The target was a plasmid stabilization protein from Thermoanaerobacteraceae.

Target sequence: MRTCSKMYKVKLAKEAVKFTEKCNSNTKEKIKEAIEKIAQSPYVGKNIKKLKDKFPPLYRYRVGNIRIIYQIQKGEKIIFIVTIGYRGDVYK

Starting binder sequence: SINFSPEIERLAGEFLKAIKAGAPESEIKKAGAKLFNEIKKEFGLSDEIVQGMYEQYYDEGKDMSREQMLNDMRSIVPDIIEENQ

Predicted complex (target, then binder):
């Protein structure tokens, strides 16, 4: 059935957890679905962009006006969600 | 760092041109298939990755130059190849 290449574990930074906890249930569900999609295929996709930052590389997943910023810890197969916030607020 | 063939560079231009012209989605999809299937063949990518690349650049291509798209893919494709071993 699955899927060998899609076994990323997900860890959320404290601030990402706090942002999610403040969201209404529709938004929480959209964030949950986005995180599941990131864990399945984190490098490319409709809402995914690699940020042109320095080191380490960061990626962004777009959910309406919300941005999920994550790092791919390739050797450990971990998606680390660095922050979740509104557009413009997360790029600092 | 990877280099794209002249054919891939030309096809990227055609793909972005179709997007920026507001061509029908079927026309943009054909241009994308030519581009990303050539990239797939050259670098051994999966169909899943190719579809993800199409969806990403279909969404973002209106705001990219050809060189920006090529540079973006140069930064991403090596990571994908290493992931797939």
């Amino acid at each position: 059935m699955r899927t060998c290449s899609k076994m990323y574990k997900v860890k959320l930074a404290k601030e990402a957890v706090k942002f999610t906890e403040k969201c209404n249930s529709n938004t929480k569900e959209k964030i949950k679905e986005a995180i599941e999609k990131i864990a399945q295929s984190p490098y490319v996709g409709k809402n995914i962009k690699k940020l042109k930052d320095k080191f380490p590389p960061l990626y962004r997943y777009r959910v309406g006006n919300i941005r999920i910023i994550y790092q791919i810890q390739k050797g450990e197969k971990i998606i680390f969600i660095v922050t979740i916030g509104y557009r413009g607020d997360v790029y600092k | 760092s990877i280099n794209f063939s002249p054919e891939i560079e030309r096809l990227a231009g055609e793909f972005l041109k179709a997007i920026k012209a507001g061509a029908p989605e079927s026309e943009i999809k054909k241009a994308g298939a030519k581009l990303f299937n050539e990239i797939k063949k050259e670098f051994g990518l999966s169909d899943e990755i190719v579809q993800g690349m199409y969806e990403q650049y279909y969404d973002e291509g209106k705001d990219m130059s050809r060189e920006q798209m090529l540079n973006d893919m140069r930064s991403i494709v090596p990571d994908i190849i290493e992931e797939n071993q």

All structures and binding effects described here were predicted by computation, not measured.

## Variant 1: G52V/Q56S/D79Y

In binder helix 3, G52 grazed target V44, G45 and K46, while Q56 hydrogen-bonded to the target backbone at G45 and I48. In helix 4, D79 engaged target Y43, K50 and Y59. Swapped into the starting sequence, G52V/Q56S/D79Y severely impaired predicted binding. No reliable complex emerged; lost polar bonds or crowding at position 52 could have been responsible.

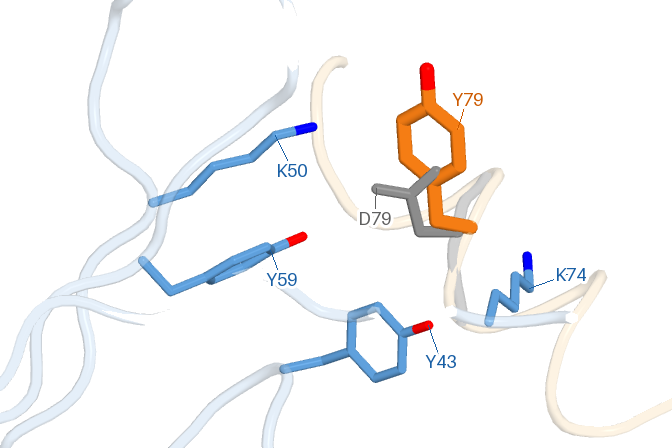
D79Y overlaid on the earlier pose, with the old side chain gray, the new one orange and target Y43, K50, Y59 and K74 blue. Each close-up shows one of several predicted models, with close polar atoms joined by dashes; a bond that most other predictions lack is treated as absent in the text.

## Variant 2: M53V

Binder M53, in helix 3, rested against target V44. In the M53V variant, modelled recognition of the target was far poorer. The binder found no dependable position, perhaps because the short, branched valine lacked methionine's reach.

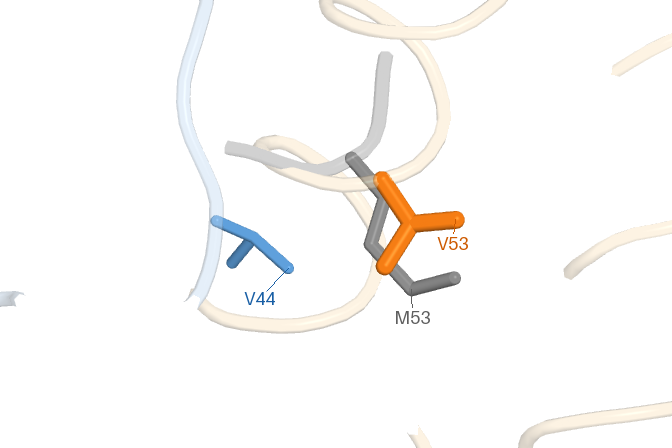
M53V beside target V44.

## Variant 3: I76L/D79E/I80W

Along binder helix 4, I76 lay against target K50, D79 formed a salt bridge with that lysine, and I80 met target Y43. The I76L/D79E/I80W replacements seemed to hurt predicted binding badly. The interface was unresolved, although a longer acid or bulky tryptophan might have disturbed the fit.

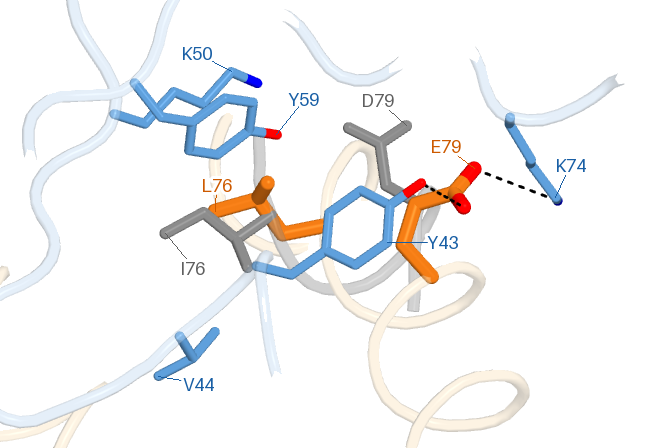
D79E and I76L near target Y43, K50 and Y59.

## Variant 4: Q56E/I80L

Binder Q56 bonded to the target backbone, and I80 touched target Y43. With Q56E/I80L, computed target engagement fell far below that of the parent sequence. No trustworthy pose remained. Unlike glutamine, charged glutamate cannot donate a side-chain hydrogen bond, a possible cause that could not be separated from I80L.

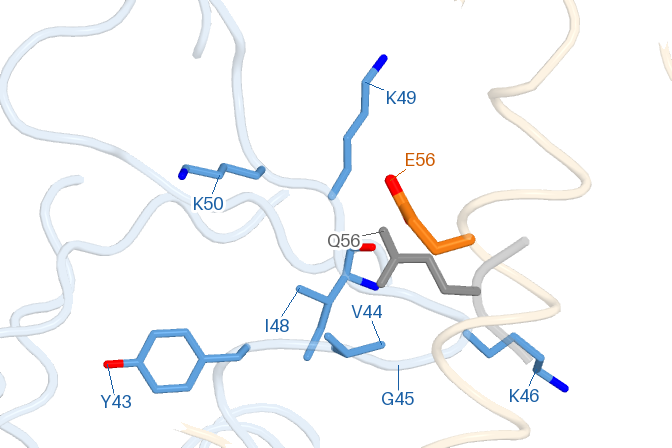
Q56E near target G45, K46 and I48.

## Variant 5: E48D

Binder E48, in helix 3, only brushed target K6 and S41. Introduced into the parent sequence, E48D left predicted binding about the same and was not kept. The shorter aspartate had no lasting partner, suggesting a peripheral position.

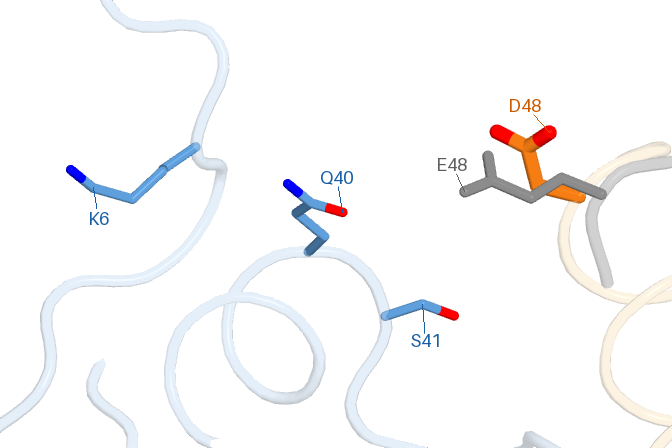
E48D near target K6, Q40 and S41.

## Variant 6: E60Q

Binder E60, in helix 3, formed a salt bridge with target R60. In the E60Q variant, predicted recognition was better, and this became the parent sequence. Q60 hydrogen-bonded to the backbone of target I48, while binder D59 gained packing against target K46. In this setting, these contacts apparently outweighed the lost charge pair.

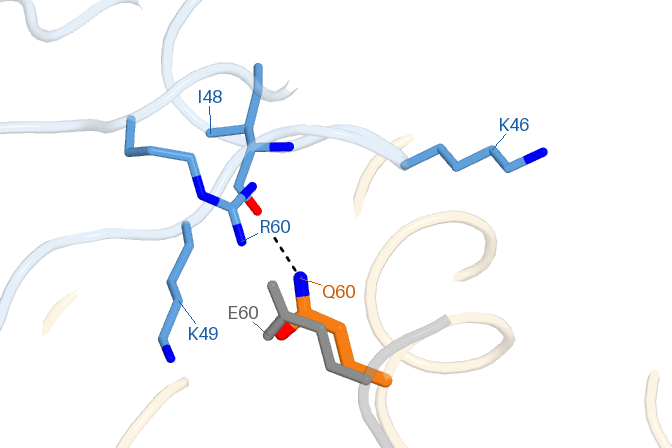
E60Q among target K46, I48, K49 and R60.

## Variant 7: Q60E/E82A/E83D

Binder Q60 bonded to target I48. In helix 4, E82 paired with target K74, and E83 engaged target Y8, Y43 and K77. Q60E/E82A/E83D, which reversed the preceding replacement, seemed to help predicted binding and was carried forward.

D83 kept the hydrogen bonds to both tyrosines and the salt bridge to K77, adding backbone-mediated bonds with target G75 and K77 and packing against K74. Binder G52 gained a backbone bond to target G45, whereas E60 and A82 made only glancing contact and D59 lost its packing on target K46. The shorter acid may have seated the binder more closely, but its contribution was not isolated.

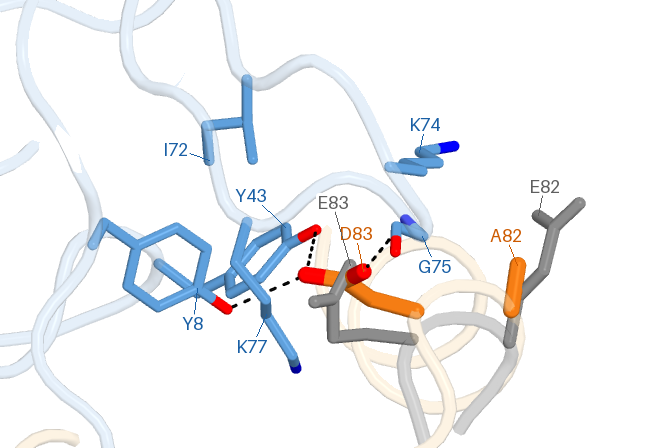
E83D and E82A near target Y8, Y43, K74, G75 and K77.

## Variant 8: Q85E

The binder's terminal residue, Q85, lightly touched target K77. Q85E reduced computed engagement relative to the parent sequence. E85 held no steady contact despite the lysine's opposite charge, and the contacts did not explain the decline.

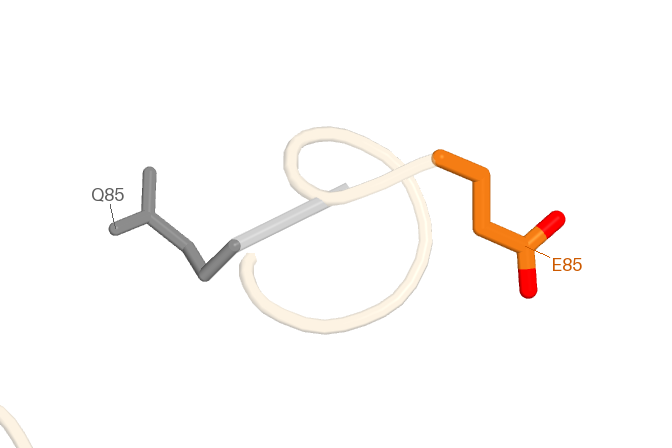
Q85E, with the old binder overlaid on the new pose.

## Variant 9: D79M/Q85W

Binder D79 now bridged target K50 and K74 and hydrogen-bonded to Y59, while binder Q85 skimmed target K77. Placed in the parent sequence, D79M/Q85W greatly weakened predicted binding. No credible complex formed, plausibly because methionine could not balance the lysines' charge, though tryptophan may have contributed.

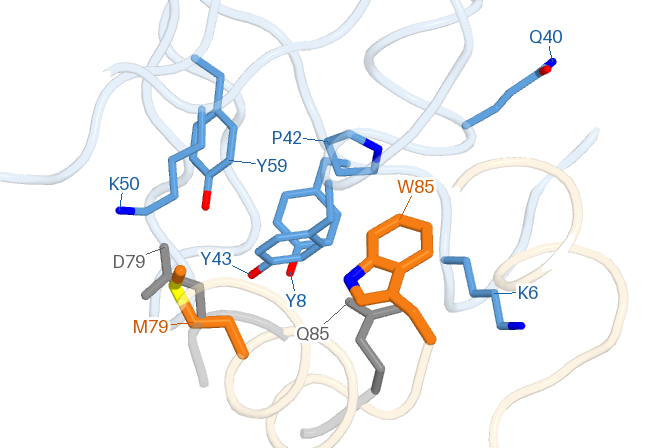
D79M and Q85W with target Y8, Y43, K50 and Y59.

## Variant 10: G52S

Binder G52 shared a backbone-to-backbone hydrogen bond with target G45. In the G52S variant, modelled recognition was much poorer. S52 and binder I80 both packed against target V44, but the backbone bond disappeared. Even a small side chain probably prevented the close approach that glycine allowed.

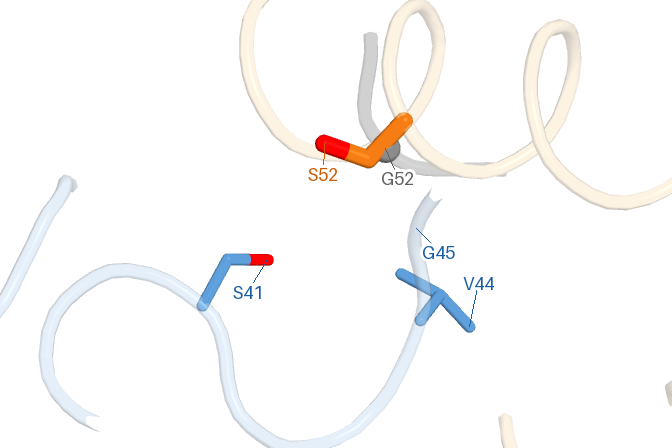
G52S beside target S41, V44 and G45.

## Variant 11: D83M

Binder D83 held a polar network with target Y8, Y43, G75 and K77. D83M appeared to hurt predicted binding severely. Methionine retained only packing against Y43, and a new salt bridge from binder E60 to target R62 did not compensate. The site likely depended on the carboxylate's charge and hydrogen bonds.

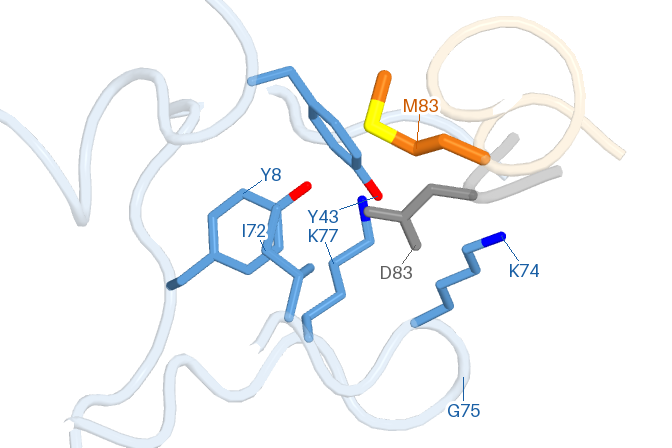
D83M among target Y8, Y43, G75 and K77.

## Variant 12: E67A/I76D/D83E

In binder helix 4, E67 had no steady partner, I76 leaned on target K50, and D83 held its network. With E67A/I76D/D83E, computed engagement dropped sharply, leaving no reliable pose. Because earlier designs had accommodated E83, placing a charge at the nonpolar position 76 was a plausible but unproven cause.

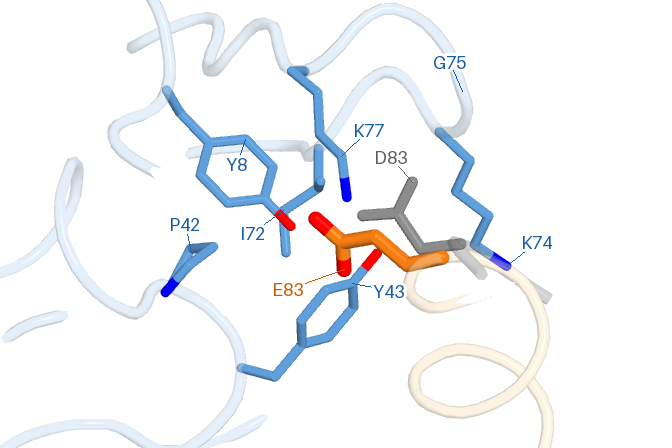
D83E overlaid on the earlier pose near target Y8, Y43 and K77.

## Variant 13: G52M/M53I/D59Q

Binder G52 and M53 met target G45 and V44, respectively, while binder D59 paired with target R62. Swapped into the parent sequence, G52M/M53I/D59Q strongly impaired predicted binding. No convincing arrangement was found. Bulk at 52 and branching at 53 echoed earlier losses, and removing the charge at 59 may have compounded them.

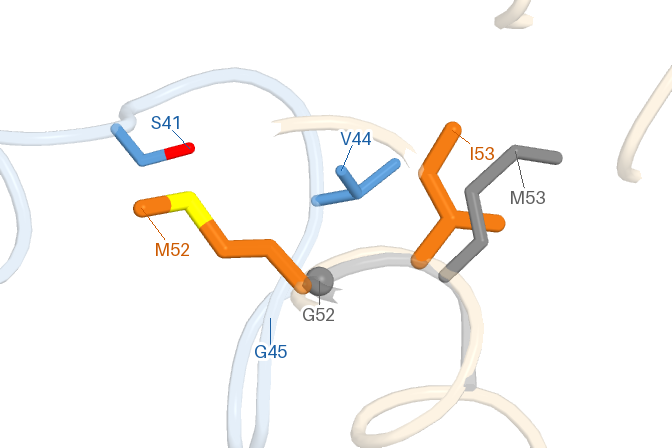
G52M and M53I overlaid on the earlier pose beside target S41, V44 and G45.

## Variant 14: Q56I/E60W/S75E

Binder Q56 bonded to target G45 and I48, E60 grazed target I48, K49 and R60, and the backbone of binder S75 bonded to target K50. In the Q56I/E60W/S75E variant, predicted recognition was far poorer. The pose was uncertain. Isoleucine could not reproduce glutamine's hydrogen bonds, but any of the replacements might have mattered.

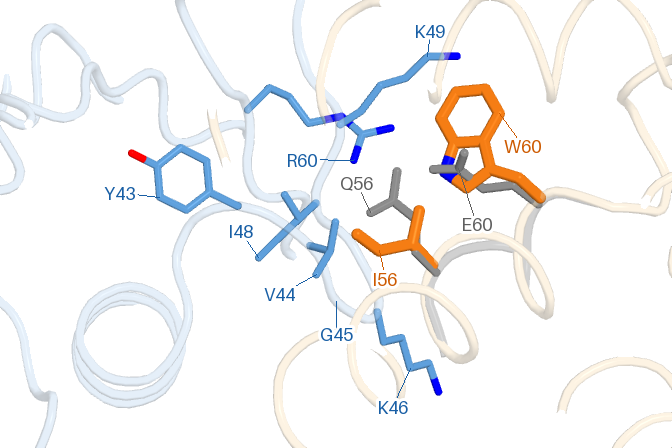
Q56I and E60W overlaid on the earlier pose near target G45, I48, K49 and R60.

## Variant 15: D79L/Q85I

Binder D79 linked target K50, Y59 and K74, whereas binder Q85 scarcely reached target K77. D79L/Q85I seemed to do great harm to modelled binding. Both new side chains packed against target Y43, and L79 also against K50, but the aspartate's polar contacts vanished. So did the bonds from binder S75 and D83 to target K50 and G75, respectively. Nonpolar packing was apparently a poor substitute.

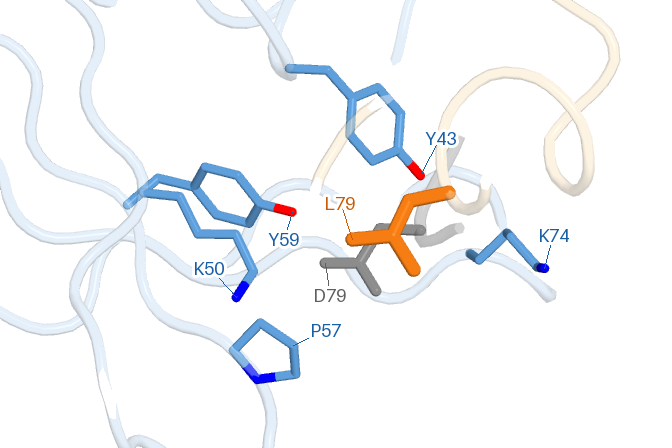
D79L among target Y43, K50, Y59 and K74.

## Variant 16: D72E/I76V

In binder helix 4, D72 lacked a stable contact and I76 packed against target K50. D72E/I76V improved computed engagement and became the parent sequence. E72 and binder E60 both formed salt bridges with target K49, V76 touched target Y43 as well as K50, and binder D59 regained target K46. Glutamate's extra reach and valine's compactness may both have helped.

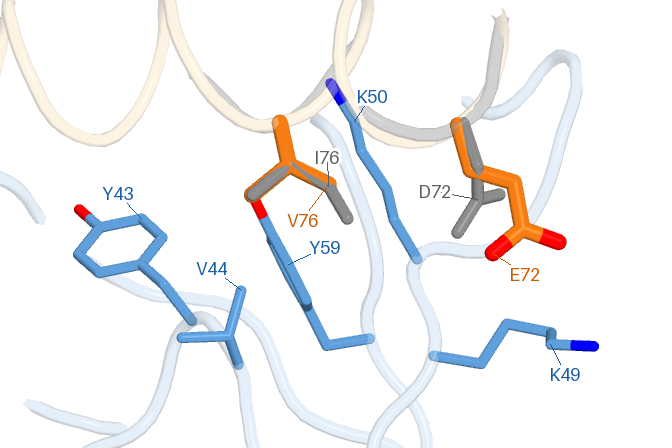
I76V and D72E near target Y43, K49 and K50.

## Variant 17: I49V/V76A

Binder I49, in helix 3, rested on target V44, and V76 on target Y43 and K50. Introduced into the parent sequence, I49V/V76A greatly impaired predicted binding and was discarded. No dependable complex remained, possibly because trimming both side chains removed too much nonpolar contact.

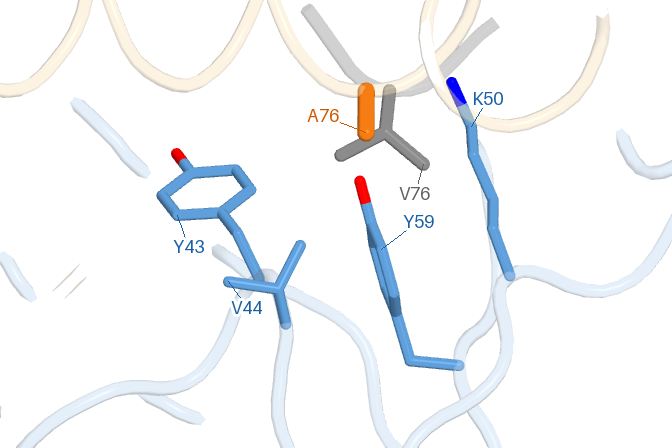
V76A near target Y43, V44, K50 and Y59.

## What the predictions favored

Variant 16 was the best design overall, with far better predicted binding than the start. It carried D72E/I76V/E82A/E83D.

Final binder sequence: SINFSPEIERLAGEFLKAIKAGAPESEIKKAGAKLFNEIKKEFGLSDEIVQGMYEQYYDEGKDMSREQMLNEMRSVVPDIIADNQ

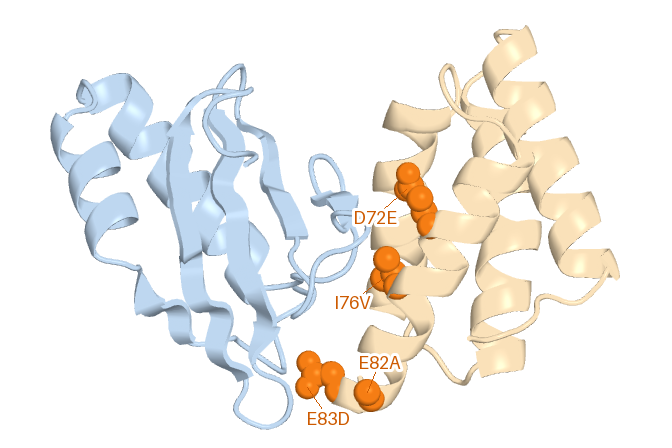
The final complex, with the target pale blue, the binder pale orange and side chains differing from the start as orange spheres.

In binder helix 3, the predictions favored a close fit against the target backbone: glycine at 52, the glutamine amide at 56, and nonpolar I49 and M53 against target V44. In helix 4, they favored moderately sized nonpolar residues, V76 and I80, against target Y43.

Acidic side chains complemented the surrounding positive charge. Binder D59, E60 and E72 served target K49 and R62, binder D79 joined target K50, Y59 and K74, and binder D83 joined target Y8, Y43, G75 and K77.

Single replacements argued most directly against adding a side chain at 52, shortening M53 to valine, making 83 nonpolar or placing glutamate at 85. Combined replacements suggested, less certainly, avoiding loss of the amide at 56 or the aspartate at 79, and avoiding a charged or very small residue at 76.